Client: The target is a DUF7674 domain-containing protein from the Rhizobium/Agrobacterium group. Its site mixes acidic side chains, histidines and hydrophobic patches, so how does a binder cover the greasy parts without stranding polar groups?

The target sequence is: MSRISINFTTDLAERFEALKAVFSEHLHDNSGEILPHILVSDYLRRAQQCKNEQWVARFFAALETNFSGDYDDELSELLSVSVLEHIDPLNASDRELIQFLGMRMREEHRRIFGI

My starting minibinder, 74 residues long, is: SEEDMEEVKPLAVVVRRVIIRVMPDPDDPEARADLERIIEVLEAAEEKFKDHPEALSKVEVRITFGRELRKKLQ

The predicted pose of the binder on its target:
């Protein structure tokens, strides 16, 4: 179990008010345990629901700050698998999220989906 | 090697498809069985790619995700 991913996903809920309910529900549903891949995927779904709210751009900027694209960067691997792979370019609602991706995450998203 | 990374790509696609099915419907026994299968395949791939750090990393991150899902289902 990785402390880096646990701390990162916890810090997101501390920073973004809209994510606090997602974090609390996650703890409730998982007996107080943080499961970072599941949690950050749930954060992505919350951002999708709130795509017109101003915090969403800041949320994706925070993800980009922690994304190098290097395979030995644990947060880059977490975000690739649990965020980028869940933004389906064939889904109209998901496509609206692509505009928020920073340069490195957008490049990786294009690589994942062959676009 | 380049061949090792090319072998990882289709595995990543299969894993993504299973995870997408399991997350919204964790009580589907077919989805649960598929989750166990991909974890087994990924664990075998871990040994296969033990000497390729990038391929290994792509396998290990997906094992972690799969194990989170399995734990949540238990």
């Amino acid at each position: 179990m990785s402390r880096i991913s646990i701390n990162f996903t916890t810090d997101l809920a501390e920073r973004f008010e809209a994510l606090k309910a997602v974090f609390s529900e996650h703890l409730h549903d998982n007996s107080g345990e943080i499961l970072p891949h599941i949690l950050v995927s749930d954060y992505l779904r919350r951002a999708q629901q709130c795509k017109n709210e101003q915090w969403v751009a800041r949320f994706f900027a925070a993800l980009e700050t922690n994304f190098s694209g290097d395979y030995d960067d644990e947060l880059s691997e977490l975000l690739s698998v649990s965020v980028l792979e869940h933004i389906d370019p064939l889904n109209a609602s998901d496509r609206e999220l692509i505009q928020f991706l920073g340069m490195r995450m957008r490049e990786e998203h294009r690589r994942i989906f062959g676009i | 090697s380049e061949e090792d990374m090319e072998e990882v790509k289709p595995l990543a696609v299969v894993v993504r498809r299973v995870i997408i099915r399991v997350m919204p419907d964790p009580d589907d026994p077919e989805a649960r069985a598929d989750l166990e299968r991909i974890i087994e395949v990924l664990e075998a791939a871990e040994e296969k790619f033990k000497d390729h750090p990038e391929a290994l990393s792509k396998v290990e991150v997906r094992i972690t995700f799969g194990r989170e899902l399995r734990k949540k289902l238990q």

Consultant: Every structure and outcome here is computed, with binding inferred from models rather than measured. The binder's third helix runs from target Y71, past E77 and V81, to H37 and I38. Its first helix reaches target S41, E85 and F113. Each step is compared with the incumbent, the best design so far.

Client: What happens with I to M at position 19, K to L at 58 and F to L at 65?

Consultant: The modelled interface deteriorates sharply. Binder M19 gains packing against target H86, but L58 cannot keep the salt bridge to target E77. The smaller L65 holds target H37 while losing V81 and S82.

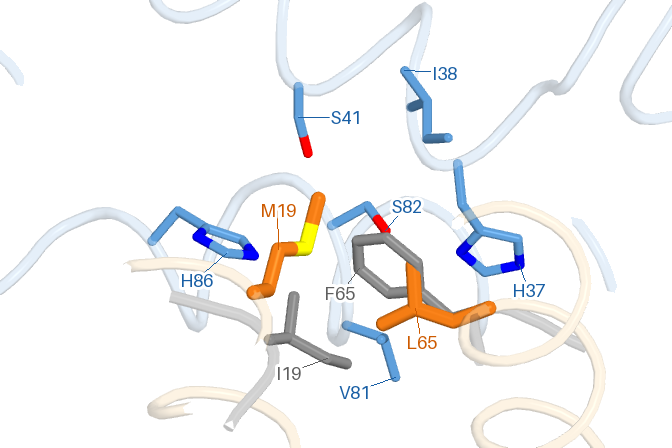
F to L at 65 and I to M at 19 near target H37, V81 and H86, with old side chains gray, new ones orange and target residues blue. Each close-up shows one of several predicted models, with close polar atoms joined by dashes; the discussion ignores those that don't recur across predictions.

Client: And E to D at position 68, L to W at 69 and K to R at 72?

Consultant: A large predicted loss. Binder E68 hydrogen-bonds to the backbone of target H37 and I38; the shorter D68 misses the I38 bond and leaves P36, suggesting that reach matters. The other replacements still touch target I38.

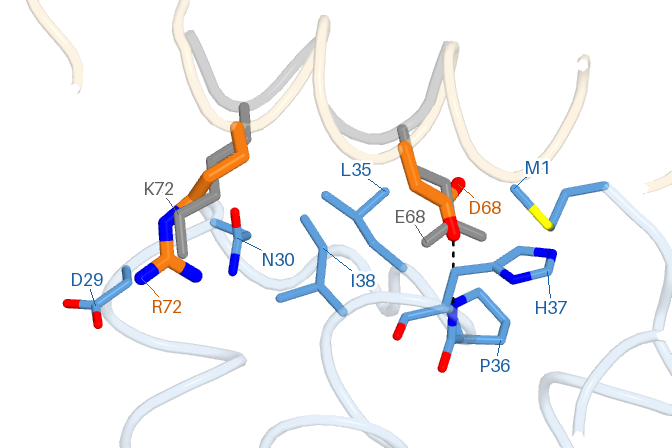
E to D at 68 and K to R at 72 beside target L35 through I38.

Client: How about F to L at position 65, E to L at 68 and L to W at 69?

Consultant: It scores far below the incumbent, with no reliable placement to inspect. Leucine at binder 68 cannot accept the target's backbone hydrogen bonds, one plausible cause.

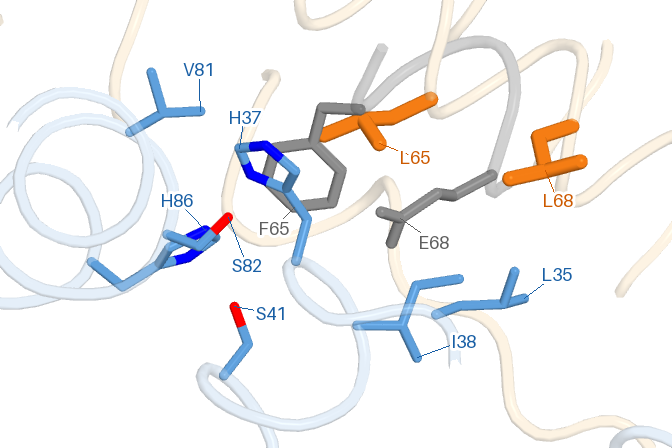
F to L at 65 and E to L at 68 near target H37, I38 and V81.

Client: P to Y at position 53, S to M at 57 and V to H at 61?

Consultant: That is predicted to bind much worse. Binder Y53 still meets target Y71, but M57 gives up serine's hydrogen bond to that residue's backbone. Binder H61 trades hydrophobic target V81 for E74.

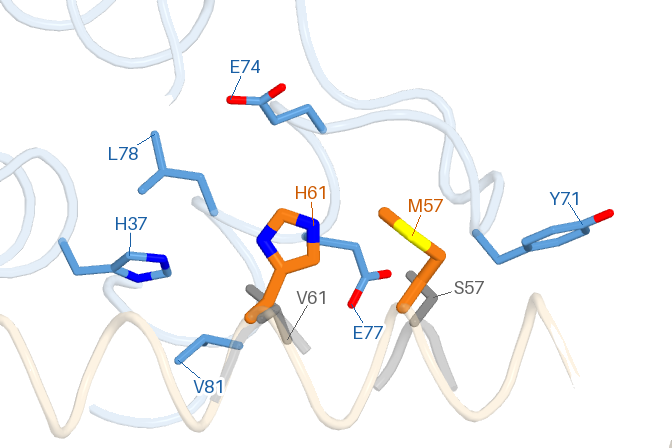
V to H at 61 and S to M at 57 near target Y71, E74, E77 and V81.

Client: What about E to R at position 68, K to V at 71 and K to Q at 72?

Consultant: Predicted binding is greatly reduced, and the pose is uncertain. Arginine at binder 68 offers donors where the target backbone probably needs an acceptor, and V71 cannot pair with target E33 as lysine does.

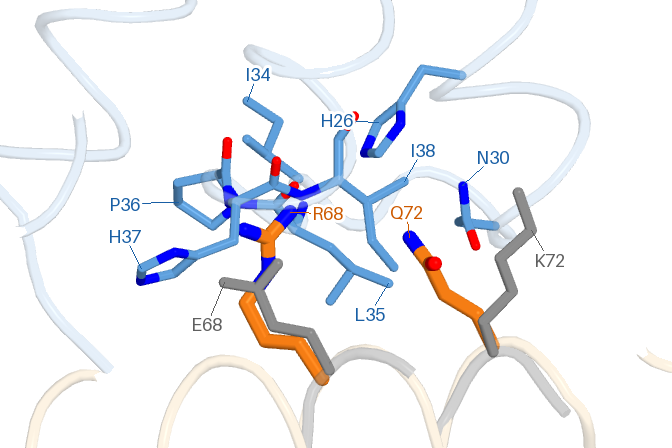
E to R at 68 and K to Q at 72, overlaid on the earlier pose, near target L35 through I38.

Client: I to L at position 19, K to R at 58 and L to Y at 69?

Consultant: A steep predicted loss, without a dependable pose. Arginine at binder 58 keeps the charge that pairs with target E77, and tyrosine adds bulk beside target I38, but the cause is unresolved.

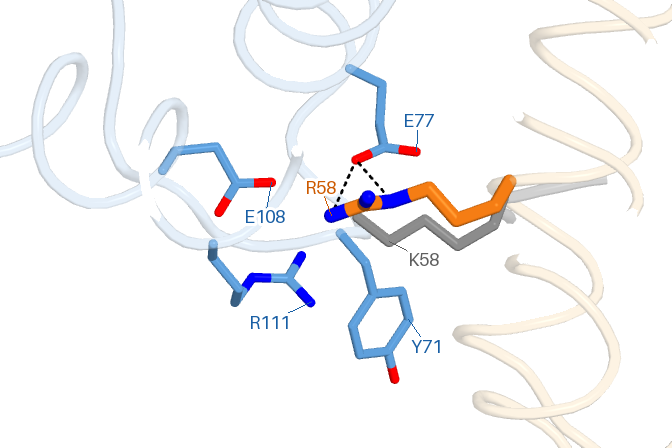
K to R at 58 near target E77 and R111.

Client: Suppose P to M at position 53, E to K at 54 and K to Y at 72?

Consultant: It scores far below the incumbent and docks unreliably. The original residues rest on target Y71 and I38, so both ends of the interface change together.

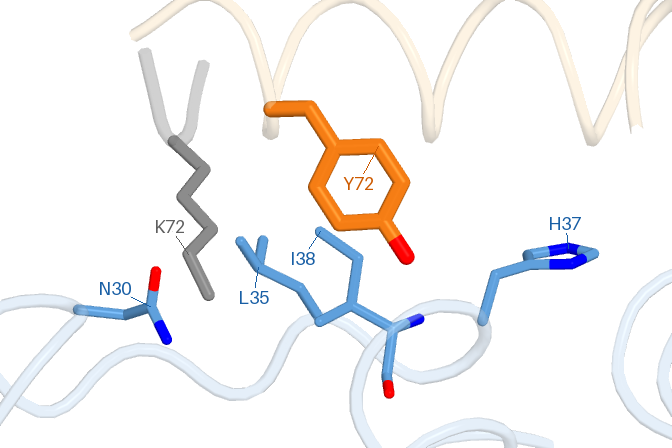
K to Y at 72, overlaid on the earlier pose, near target L35 and I38.

Client: And I to E at position 20, K to M at 58 and R to H at 62?

Consultant: The modelled interface deteriorates badly, leaving no trustworthy arrangement. The binder gives up the charges that pair with target E77 and E85 and adds an acid facing an acidic site, a likely mismatch.

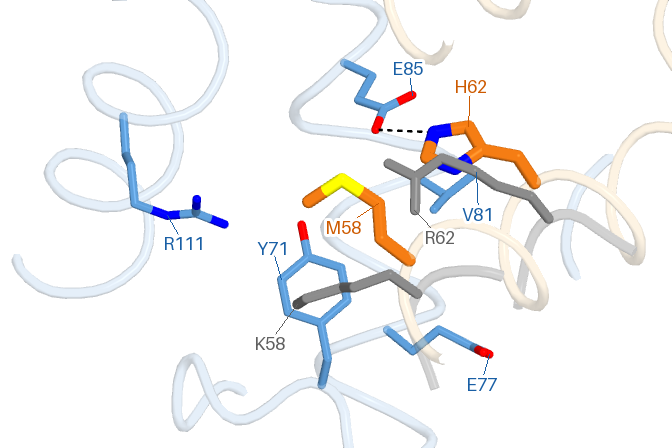
R to H at 62 and K to M at 58 near target E77, V81 and E85.

Client: M to Y at position 23, F to Y at 49 and K to Q at 58?

Consultant: This is predicted to bind worse. Where methionine only packs against target S41, binder Y23 adds hydrogen bonds to S41 and D42 and reaches H86. However, Q58 forfeits the salt bridge to target E77, which may outweigh that. Binder 49 makes no lasting contact.

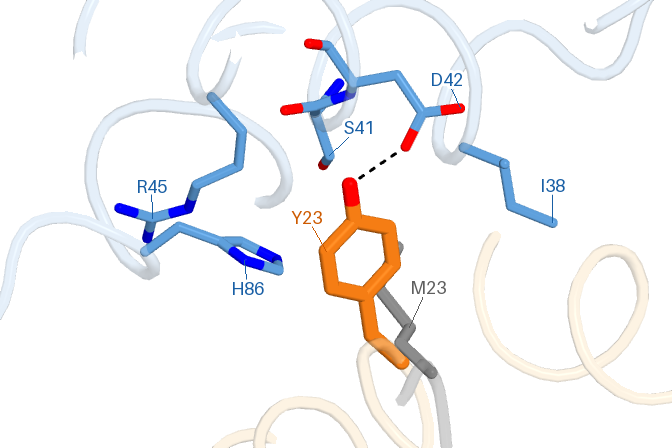
M to Y at 23 near target S41, D42 and H86.

Client: What about M to Y at position 23, P to A at 29 and F to Y at 65?

Consultant: The modelled interface improves, and this becomes the incumbent. Binder Y23 makes those hydrogen bonds again, now with K58 intact. Binder Y65 keeps phenylalanine's packing, while its hydroxyl bonds to target S41 and H86. Binder A29 has no stable target contact. The tyrosines seem to suit this partly polar patch, though neither is tested alone.

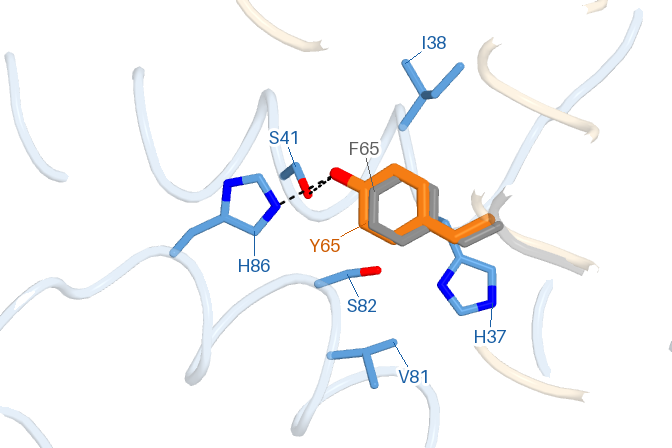
F to Y at 65 among target H37, S41, V81, S82 and H86.

Client: R to G at position 62, E to Q at 68 and K to F at 71?

Consultant: Predicted binding is heavily reduced, with no credible pose. The salt bridges to target E85 and E33 become impossible, glycine may loosen the helix, and neutral glutamine may grip the target backbone less well.

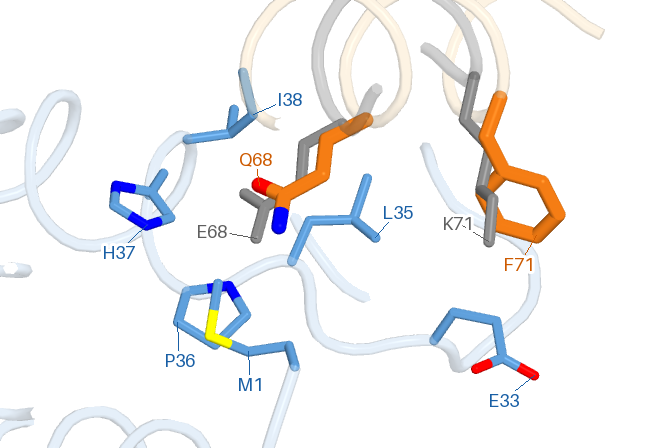
E to Q at 68 and K to F at 71 near target E33, L35 and H37.

Client: I to V at position 19, I to V at 20 and E to N at 54?

Consultant: It scores far below the incumbent. Both shortened side chains lose touch with target H86, and binder E68 stops packing against target I38. Binder N54 still meets target Y71.

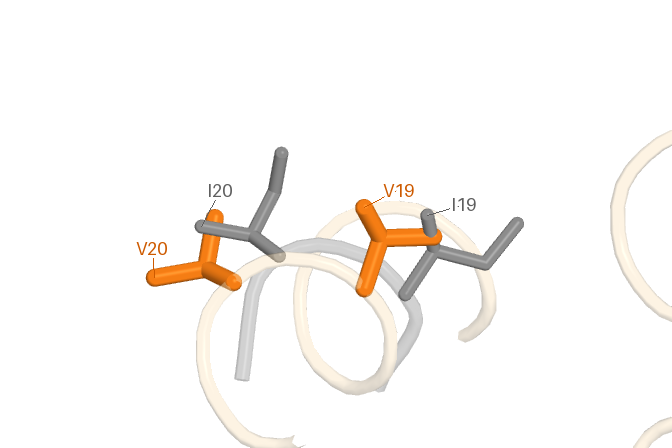
I to V at 20 and 19, with the old binder overlaid on the new pose and no target residue close enough to draw.

Client: And R to E at position 16, E to D at 54 and R to V at 62?

Consultant: A major predicted loss, and the placement is doubtful. Both binder arginines contact target E85, so removing them and introducing an acid probably turns attraction into repulsion.

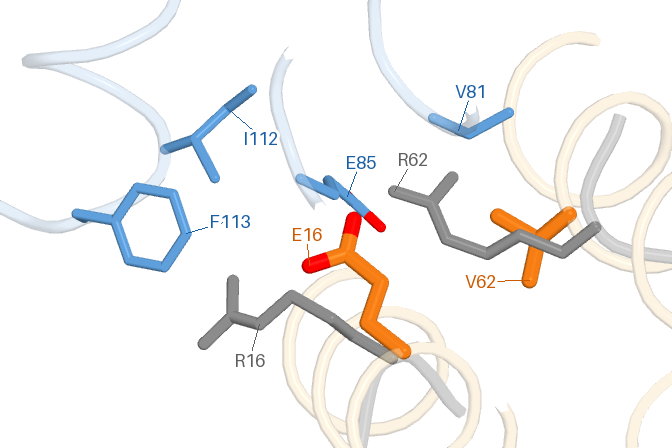
R to E at 16 and R to V at 62, overlaid on the earlier pose, near target V81, E85 and F113.

Client: I to V at position 20, T to S at 64 and K to Y at 71?

Consultant: Predicted binding is improved, and all three replacements enter the incumbent. Binder S64 hydrogen-bonds to target H37, where threonine only packs. Binder Y71 loses the salt bridge but still lies against target E33 and L35. Binder V20 keeps target H86 this time, so valine there need not break that contact. The credit cannot be divided.

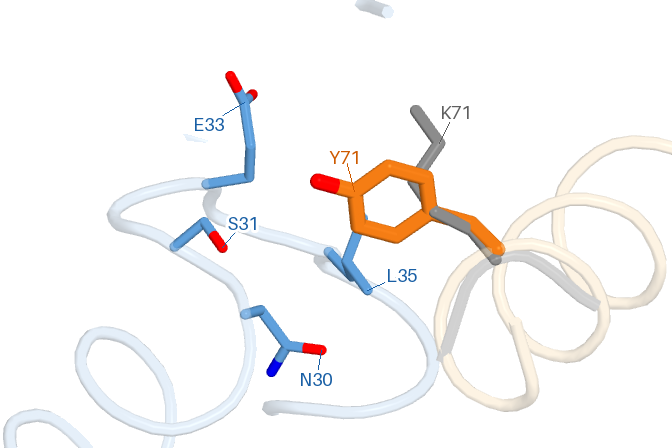
K to Y at 71 near target E33 and L35.

Client: E to A at position 7, R to K at 37 and A to V at 55?

Consultant: This is predicted to bind far worse. None of these binder residues steadily touches the target, before or after, so contacts do not explain it.

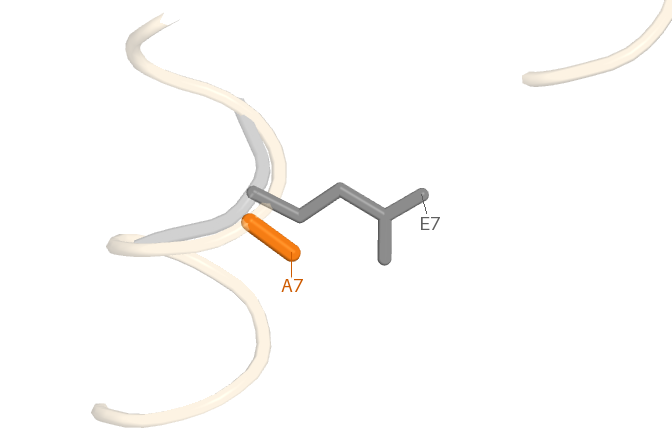
E to A at 7, with no target residue close enough to draw.

Client: E to R at position 6, H to F at 52 and A to V at 55?

Consultant: Another large predicted loss with no explanation in the contacts. Both steps share binder V55, which might disturb the fold, but that is conjecture.

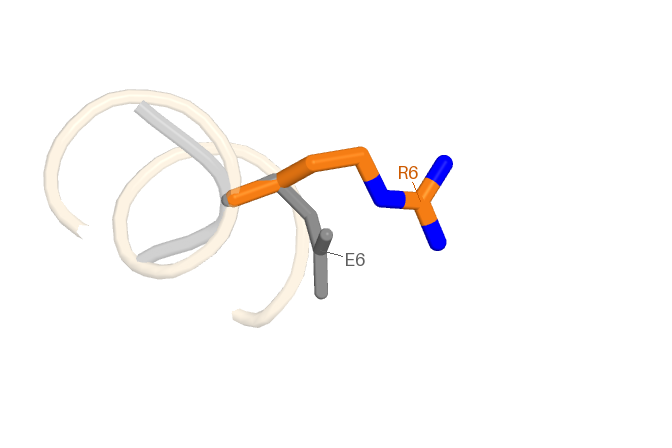
E to R at 6, with no target residue near enough to show.

Client: V to A at position 61, Y to T at 65 and L to I at 69?

Consultant: The modelled interface deteriorates greatly. Binder T65 bonds to target H37 but abandons I38, S41, V81, S82 and H86. Binder A61 loses target E77, while I69 keeps I38. New contacts elsewhere, including a salt bridge from binder E54 to target R111, apparently cannot offset a hollowed centre.

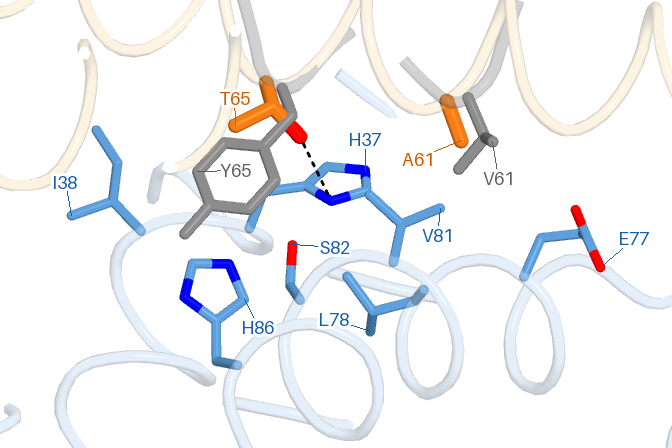
Y to T at 65 and V to A at 61 near target H37, E77, V81 and H86.

Client: I to T at position 19, Y to S at 23 and L to E at 69?

Consultant: It scores far below the incumbent, with no convincing pose. Serine is probably too short to replace tyrosine's bonds to target S41 and D42, and binder E69 puts a charge against hydrophobic target I38.

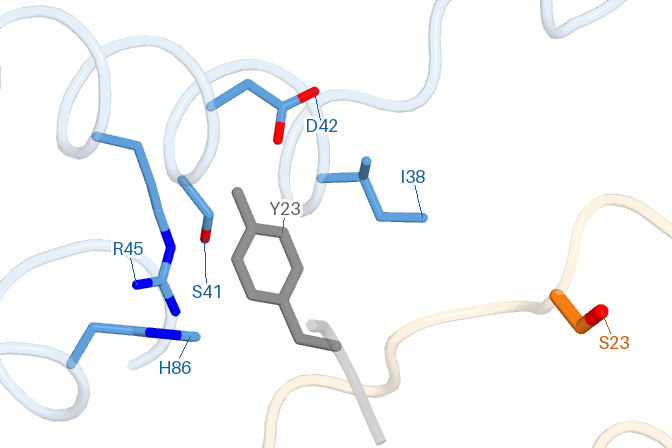
Y to S at 23, overlaid on the earlier pose, near target S41, D42 and H86.

Client: Where does that leave the design?

Consultant: The overall best carries V20, Y23, A29, S64, Y65 and Y71. It has a confidently modelled interface and is predicted to bind far better than the start. Its sequence is: SEEDMEEVKPLAVVVRRVIVRVYPDPDDAEARADLERIIEVLEAAEEKFKDHPEALSKVEVRISYGRELRYKLQ

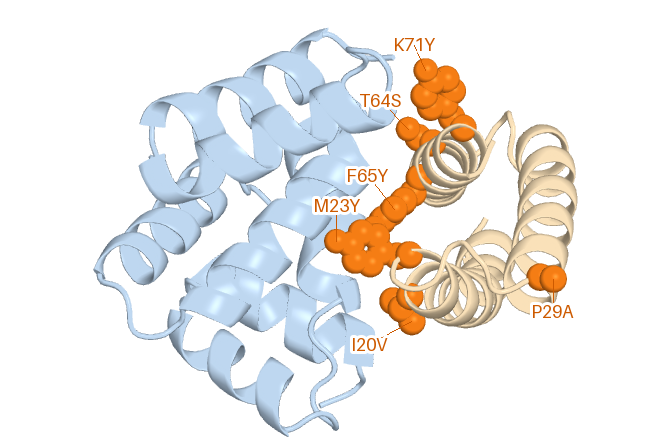
The final complex, with the target pale blue, the binder pale orange and side chains differing from the start as orange spheres.

Client: So what does this target want?

Consultant: The predictions favor rings that both pack and hydrogen-bond at binder 23 and 65, around target S41 and H86. They favor glutamate at 68 for the backbone of target H37 and I38, and small hydroxyl side chains at 57 and 64 for target Y71 and H37. Binder K58, R62 and R16 suit target E77 and E85, while V61 and L69 cover target V81 and I38. Binder 71 can do without its charge.

Since replacements always come in groups, individual roles remain inferences. The models argue against shrinking binder 65, shortening or neutralizing 68, stripping the positive charges facing target E77 and E85, and assuming that positions away from the interface are free to change.